Client: The target is bacterial dihydrofolate reductase: MEKGSKKHEITAIAALGEETRAIGKENDLLWRITGDLPRFKEITTGHPVIMGYATFQSMGEKLLPNRTNIILSRNRDLKIDGALIAHSKEEALELAKQSEGSENIFVIGGGQIYSLLLPDTDVLDLTLVKDNADGDTHFPEYSEFSEVISEEHHEDGDLKFSRKKLKRPL

The starting minibinder is: MSRAEQEELAREVEEAVRNGDYDDAYVLVRRLHRLARRRGMSEEARELYGDIMHLFLDGVDPDGNVDADELRDLVDRFIRAISQ

The two are predicted to dock like this:
Amino acid sequence: MEKGSKKHEITAIAALGEETRAIGKENDLLWRITGDLPRFKEITTGHPVIMGYATFQSMGEKLLPNRTNIILSRNRDLKIDGALIAHSKEEALELAKQSEGSENIFVIGGGQIYSLLLPDTDVLDLTLVKDNADGDTHFPEYSEFSEVISEEHHEDGDLKFSRKKLKRPL
Amino acid sequence: MSRAEQEELAREVEEAVRNGDYDDAYVLVRRLHRLARRRGMSEEARELYGDIMHLFLDGVDPDGNVDADELRDLVDRFIRAISQ
Repeated sequence: MEKGSKKHEITAIAALGEETRAIGKENDLLWRITGDLPRFKEITTGHPVIMGYATFQSMGEKLLPNRTNIILSRNRDLKIDGALIAHSKEEALELAKQSEGSENIFVIGGGQIYSLLLPDTDVLDLTLVKDNADGDTHFPEYSEFSEVISEEHHEDGDLKFSRKKLKRPL
Repeated sequence: MSRAEQEELAREVEEAVRNGDYDDAYVLVRRLHRLARRRGMSEEARELYGDIMHLFLDGVDPDGNVDADELRDLVDRFIRAISQ
């Protein structure tokens, strides 16, 4: 029986094709999922978020308010007012752990960032879309997160999707 | 990169905004931005896109709605800015 919890839980949040693992952030495979915007805001507000620079650009180069924004980039000259810049996953995680609300730390993409941080990720909070459209960016293979913490099934017009929280078994 | 494709996508964005289909509008405006960015975007267009994303990502209420008048104004100005 597991006793106690980690001081900092690291969660990757992503929407992806169930079979293809395509993520929609950098291609034309974005799905129109009702409720994703308010859910993302509710879950992440008050907590640090880790993202790559491409993800920051895709969100309009604006900081997410009421969240510590940590941008992971190899560009050592990168400066963004109000953001914390990290140049390694170790630095990104250290900054996040020292931030307000660090009992929950969120990894929000893109594909390279999900892959880089997967070994340090405790929970996957996934929206799995039943659509076989493929793309040019993918969520990493995640079969080792085989324990289902929670699962909900949804429909949005013609799209069927589930929301699953997954972790590695003990 | 086709100007006709950008113009068609812009019309789809405008329709989604007009209809209050904000989940659609969010996805479509991101796609429009990606297409416009490949062609080169002015500082004004970049700022307007940022304001649109801020409205969606932080201005959304629990029911998934955003300020419709503000969104329409920003989108109209963004589309104008990327059309040259």

Consultant: Every structure and binding effect discussed here is inferred by computation, not observed in an experiment.

Client: What does E47K/L57V do to the starting design?

Consultant: It is predicted to weaken binding. In the binder's third helix, Glu47 grazes the target's Lys62, while a lysine there finds no stable partner. Val57 still meets the target's Met59 and Leu64, as leucine does, but the shorter side chain may fill that hydrophobic patch less well. Either mutation could be responsible, and the starting design remains the template.

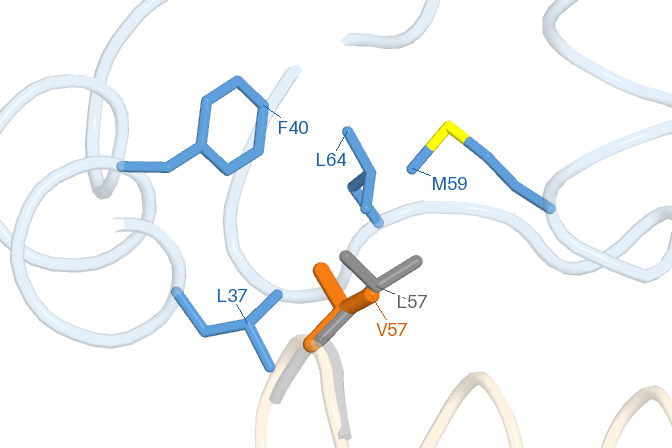
L57V beside target Leu37, Phe40, Met59 and Leu64, with the old side chain in gray, the new one in orange and target residues in blue. Dashes in these pictures mark polar contacts in a single prediction; the description keeps to bonds found in a majority of the models.

Client: What about L57Y/D58Q?

Consultant: This mutant is predicted to destabilize the complex severely. Tyr57 keeps leucine's contacts. Gln58 retains the backbone hydrogen bond to the target's Lys41, but loses aspartate's salt bridge with Arg67 and its contact with Pro65. The binder's Val60 also loses its backbone hydrogen bond to Lys41. Removing the charge is a plausible cause, though this pair cannot separate the two mutations.

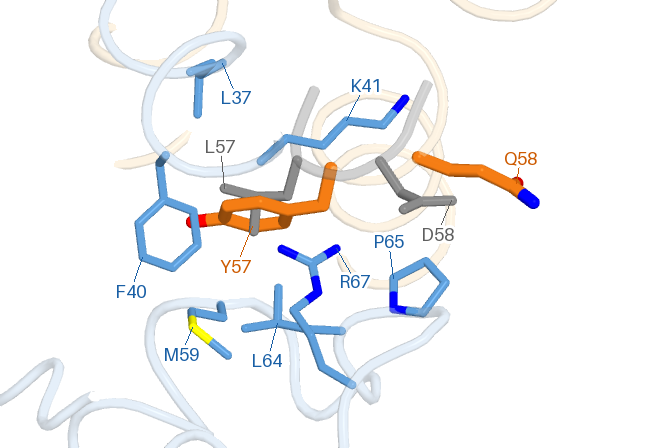
L57Y/D58Q with target Lys41, Met59, Leu64, Pro65 and Arg67.

Client: How does R31Y/G64I fare?

Consultant: Predicted binding is sharply reduced. Arg31, in the binder's second helix, lies near the like charge of target Arg32, and the binder's loop residue Gly64 just brushes target Pro38. The mutant cannot be placed reliably on the target, so there are no new contacts to interpret. Isoleucine might strain a loop that relies on glycine's flexibility, but that is conjecture.

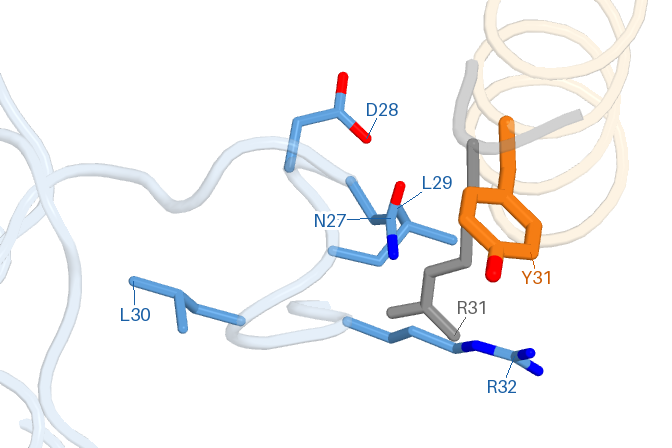
R31Y near target Asp28, Leu29 and Arg32.

Client: And D51W?

Consultant: It is predicted to be neutral, so the template stays. Asp51, in the third helix, forms a salt bridge with the target's Lys62, whereas tryptophan rests against that lysine. Contact with the lysine's long hydrocarbon stem may make up for the lost charge pair.

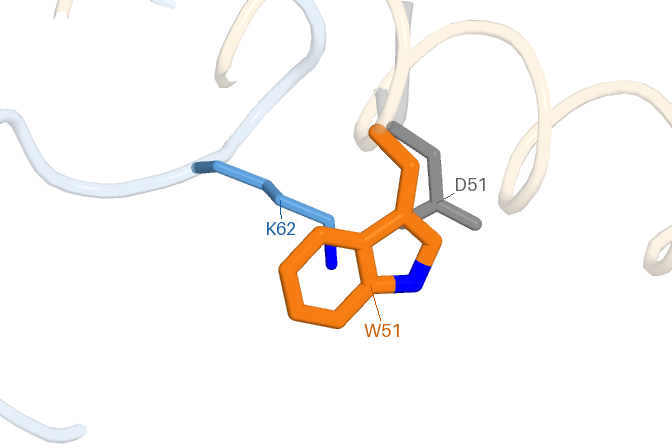
D51W next to target Lys62.

Client: What happens with R30A/M53F?

Consultant: The pair is expected to reduce affinity greatly. Arg30, in the second helix, lies against the target's Ser58 and hydrogen-bonds to it, while alanine only skims Asp28. In the third helix, Met53 touches target Met59 and Gly60, but phenylalanine keeps only Met59. The binder's Tyr49 also loses its hydrogen bond to the Ser58 backbone, and Leu57 loses Met59. This stretch of the target seems to fit less well, through either mutation or both.

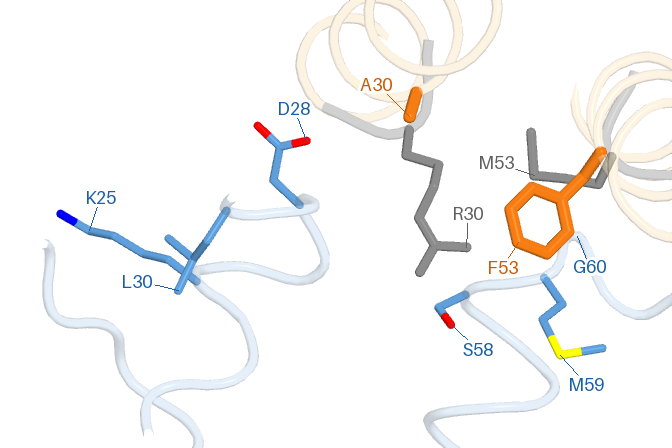
R30A/M53F with target Asp28, Ser58, Met59 and Gly60.

Client: What is the prediction for M1S/H54Q?

Consultant: Predicted binding is improved, and this mutant becomes the template. Neither residue at position 1 holds a contact with the target. His54, in the third helix, touches target Pro65; glutamine keeps that, reaches Lys62 and hydrogen-bonds to the Leu63 backbone. The binder's Arg34 also gains a salt bridge with target Glu26. A flexible amide suits an exposed loop backbone, which makes H54Q the likelier contributor, but it is not tested alone.

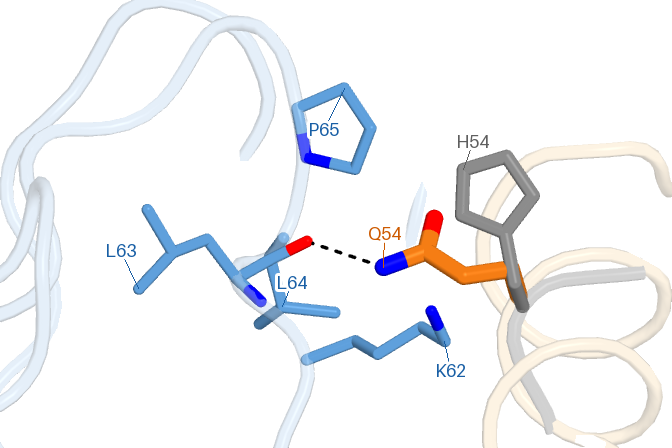
H54Q alongside target Lys62, Leu63, Leu64 and Pro65.

Client: What does H33W do on that template?

Consultant: It is predicted to strengthen binding. His33, in the second helix, has only glancing contact with the target's Gln57. Tryptophan lies against both Gln57 and Ser58, although the binder's Tyr26 loses contact with target Leu29. The broader ring probably helps by covering more of this target helix. H33W joins M1S/H54Q in the template.

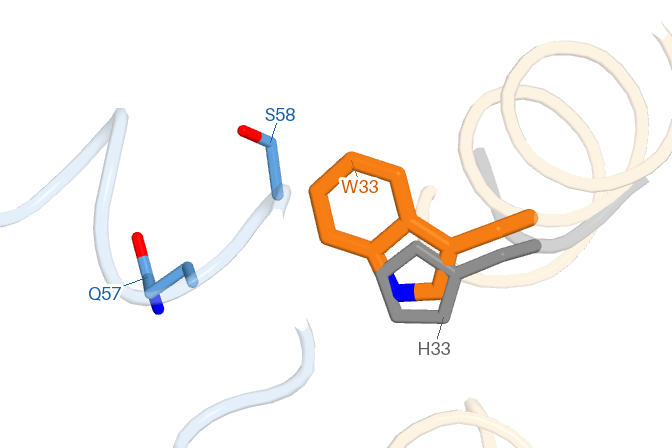
H33W with target Gln57 and Ser58.

Client: How about L57Y/V75A?

Consultant: Predicted binding is unchanged, and neither mutation is kept. In this template, Leu57 contacts the target's Phe40, Met59 and Leu64; tyrosine adds Leu37 without evident benefit. Position 75, in the binder's fourth helix, has no lasting target contact as valine or alanine.

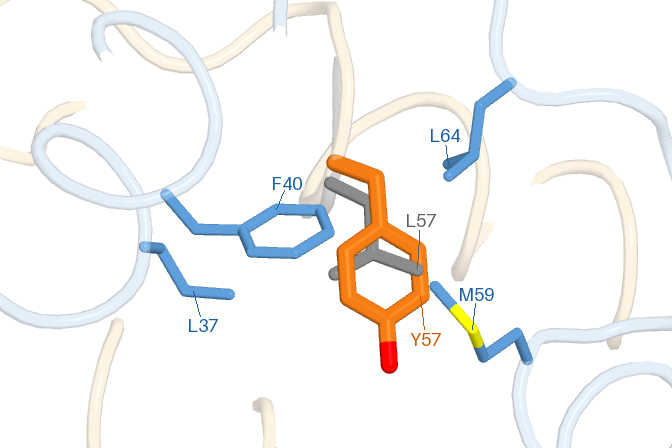
L57Y among target Leu37, Phe40, Met59 and Leu64.

Client: And L57Y alone?

Consultant: That is predicted to be neutral too, so leucine stays. Tyrosine again extends the contacts to target Leu37. Elsewhere, the binder's Tyr26 regains target Leu29, while its Arg38 loses a salt bridge with Glu26. The patch appears to accommodate a ring without rewarding it. This points toward D58Q as the trouble in L57Y/D58Q, although that mutant comes from a different template.

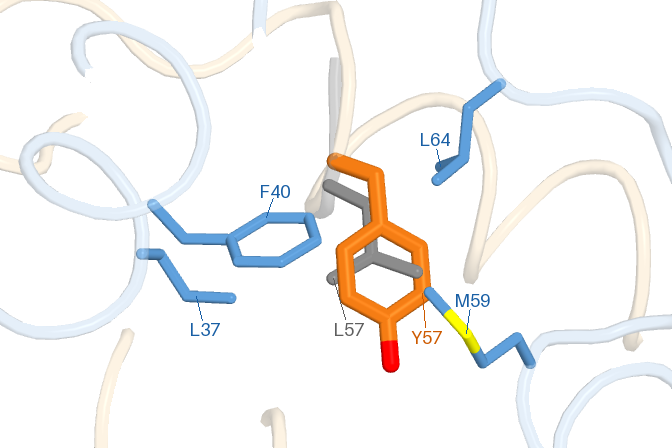
L57Y with target Leu37, Phe40, Met59 and Leu64.

Client: What comes of R37F?

Consultant: It is expected to leave affinity about the same. Arg37, in the second helix, has no persistent target contact in this template, and phenylalanine merely grazes target Gln57. There seems to be little to lose or gain, and the mutation is not carried forward.

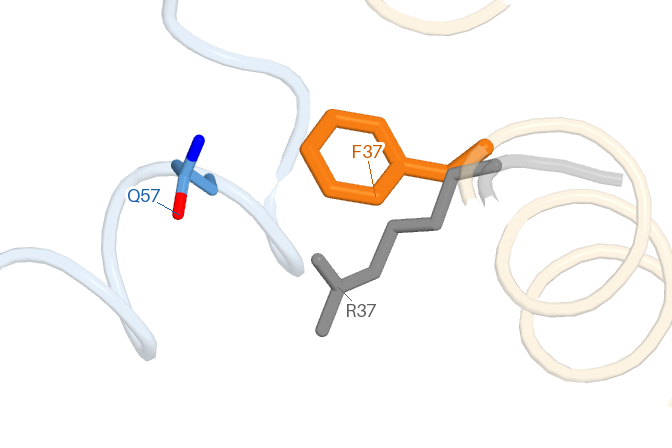
R37F near target Gln57.

Client: What about D24N/R30S?

Consultant: This pair is predicted to be deleterious. In the second helix, Asn24 keeps aspartate's contact with the target's Arg32 and adds a hydrogen bond, but gives up a complementary charge. Ser30 loses arginine's hold on target Ser58 and only brushes Asp28 and Leu29. The binder's Arg34 and Arg46 also lose polar links to target Glu26 and Glu61, respectively. Both mutants that shorten Arg30 suffer, suggesting that its reach matters, though each carries another mutation.

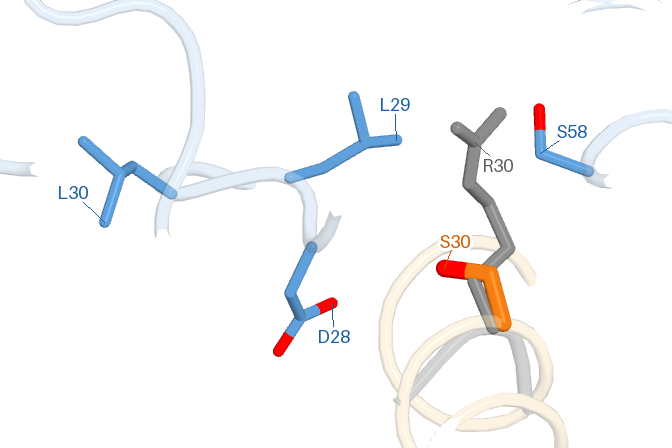
R30S with target Asp28, Leu29 and Ser58.

Client: What does M53Y do?

Consultant: It is predicted to weaken binding drastically. Like phenylalanine, tyrosine keeps the target's Met59 but loses Gly60. The binder's Arg46 loses its salt bridge with target Glu61, and Gln54 no longer touches Lys62. This single mutation shows that position 53 is sensitive in the model. Flexible methionine probably follows the target's backbone around Gly60 in a way that a rigid ring cannot.

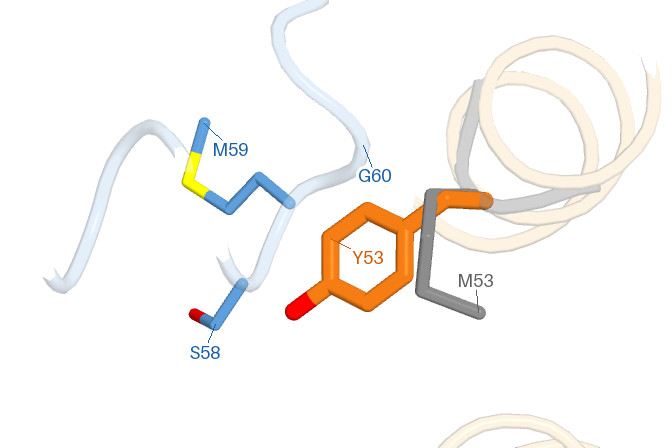
M53Y beside target Ser58, Met59 and Gly60.

Client: How does N19E/L57Y compare with the template?

Consultant: Predicted binding is essentially unchanged, so the template stands. Position 19, in the binder's first helix, does not engage the target as asparagine or glutamate. Tyr57 once more adds target Leu37 to leucine's contacts, and the binder's Asp23 loses target Ile33, with no apparent net effect.

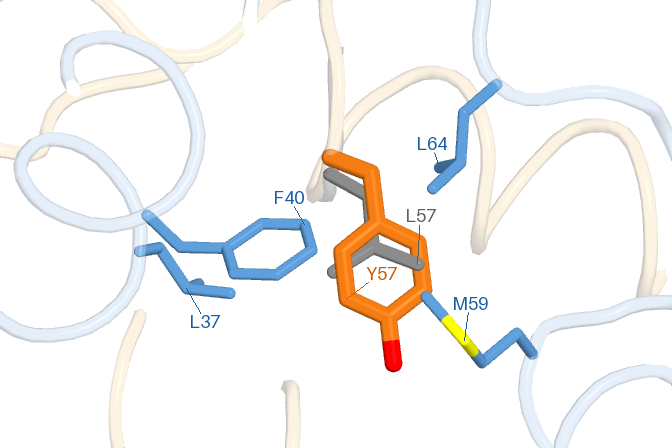
L57Y surrounded by target Leu37, Phe40, Met59 and Leu64.

Client: And D23Y/F56M?

Consultant: The mutant is predicted to destabilize the complex. Asp23, in the second helix, sits against the target's Ile33 and Thr34; tyrosine instead meets Arg32, Ile33, Asp36 and Leu37. In the third helix, Met56 touches target Leu37 just as phenylalanine does. The contacts do not explain the loss or show which mutation causes it, and touching more of the target is evidently no guarantee of a better design.

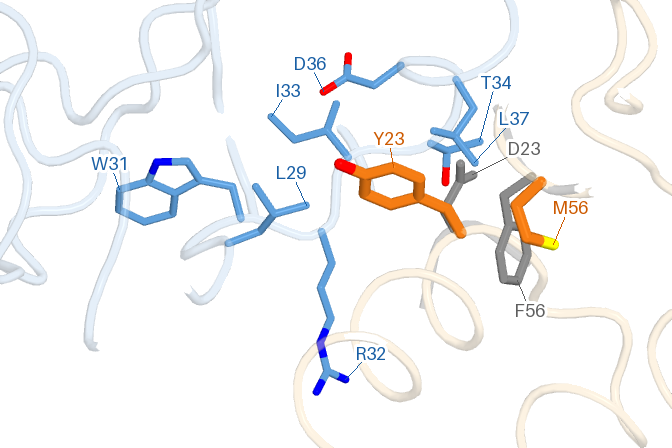
D23Y/F56M with target Arg32, Ile33, Thr34, Asp36 and Leu37.

Client: What is the effect of R18A?

Consultant: It is predicted to be neutral and is not adopted. Neither arginine nor alanine at this position in the first helix makes a sustained target contact, so the interface probably has no use for the long charged side chain.

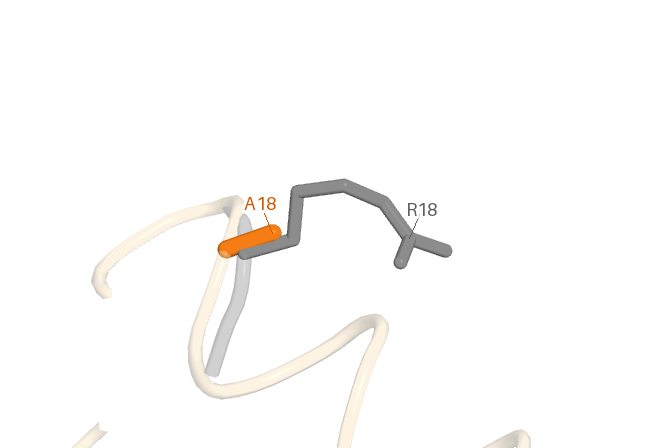
R18A, with no target residue close enough to be drawn.

Client: What about R34S?

Consultant: No real change in affinity is expected, and the template keeps arginine. Arg34, in the second helix, rests against the target's Glu26 and Asp28 and hydrogen-bonds to the Glu26 backbone. Serine gives up the packing but keeps a hydrogen bond to that backbone, which may be enough at this polar loop.

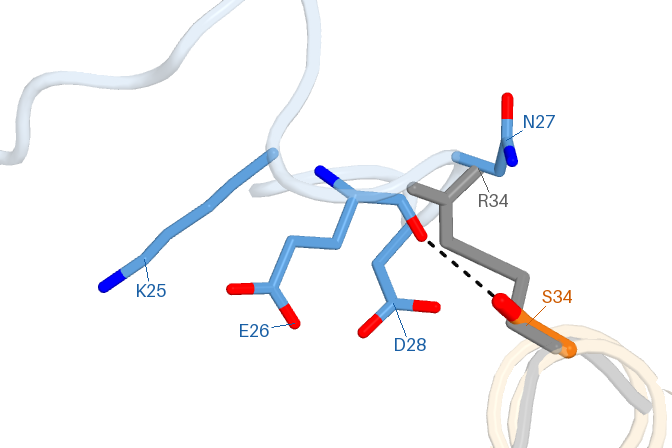
R34S near target Glu26, Asn27 and Asp28.

Client: How does W33Q/Q54L fare?

Consultant: Predicted binding is about the same, so the template is retained. Gln33 loses tryptophan's contacts with the target's Gln57 and Ser58. Leu54 still touches target Lys62 and Pro65 but cannot hydrogen-bond to Leu63 through its side chain, and the binder's Arg46 loses its salt bridge with Glu61. These losses do not account for a neutral result. Leucine might compensate through hydrophobic contact, but the pair leaves that open, and it warns against treating Trp33 or Gln54 as indispensable.

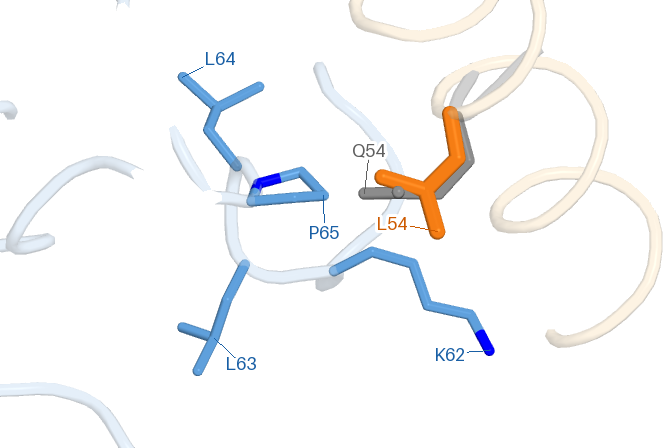
Q54L with target Lys62, Leu63, Leu64 and Pro65.

Client: Which design is best overall?

Consultant: M1S/H33W/H54Q is predicted to bind far better than the starting design, and its interface is modelled with confidence. Its sequence is: SSRAEQEELAREVEEAVRNGDYDDAYVLVRRLWRLARRRGMSEEARELYGDIMQLFLDGVDPDGNVDADELRDLVDRFIRAISQ

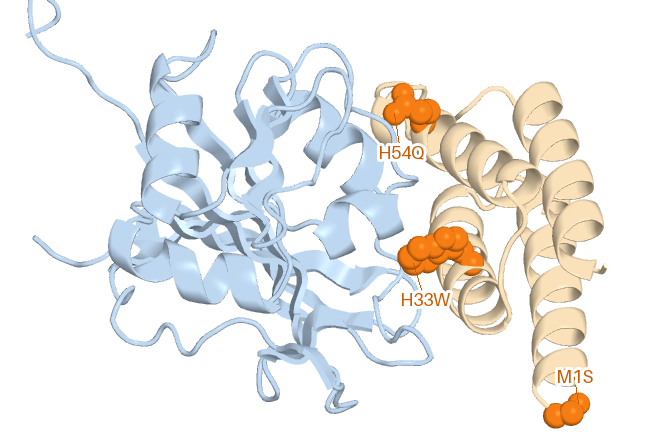
The final complex, with the target in pale blue, the binder in pale orange and side chains that differ from the start as orange spheres.

Client: What does this target want from a binder?

Consultant: The predictions favor a binder whose second and third helices combine a close hydrophobic fit with polar anchors. The clearest preference is for flexible Met53 against target Met59 and Gly60. Nearby, the binder's Leu57 covers Phe40, Met59 and Leu64, with tyrosine an equal substitute, while its Tyr26, Phe56 and Val60 gather around Leu37.

The likely polar anchors, inferred from paired mutations, are a long hydrogen-bonding Arg30 facing target Ser58 and an acidic Asp58 facing target Arg67. Tryptophan at binder position 33 is favored over histidine beside target Gln57 and Ser58. So, tentatively, is glutamine at 54 along the target loop from Lys62 to Pro65, though replacing both together is tolerated. Binder positions 18, 34, 37 and 51 accept the substitutions tried.

Above all, the predictions argue against an aromatic ring at binder position 53. They also advise caution over shortening Arg30 or neutralizing Asp58, and they disfavor E47K/L57V, R31Y/G64I and D23Y/F56M, without showing which member of each pair is responsible.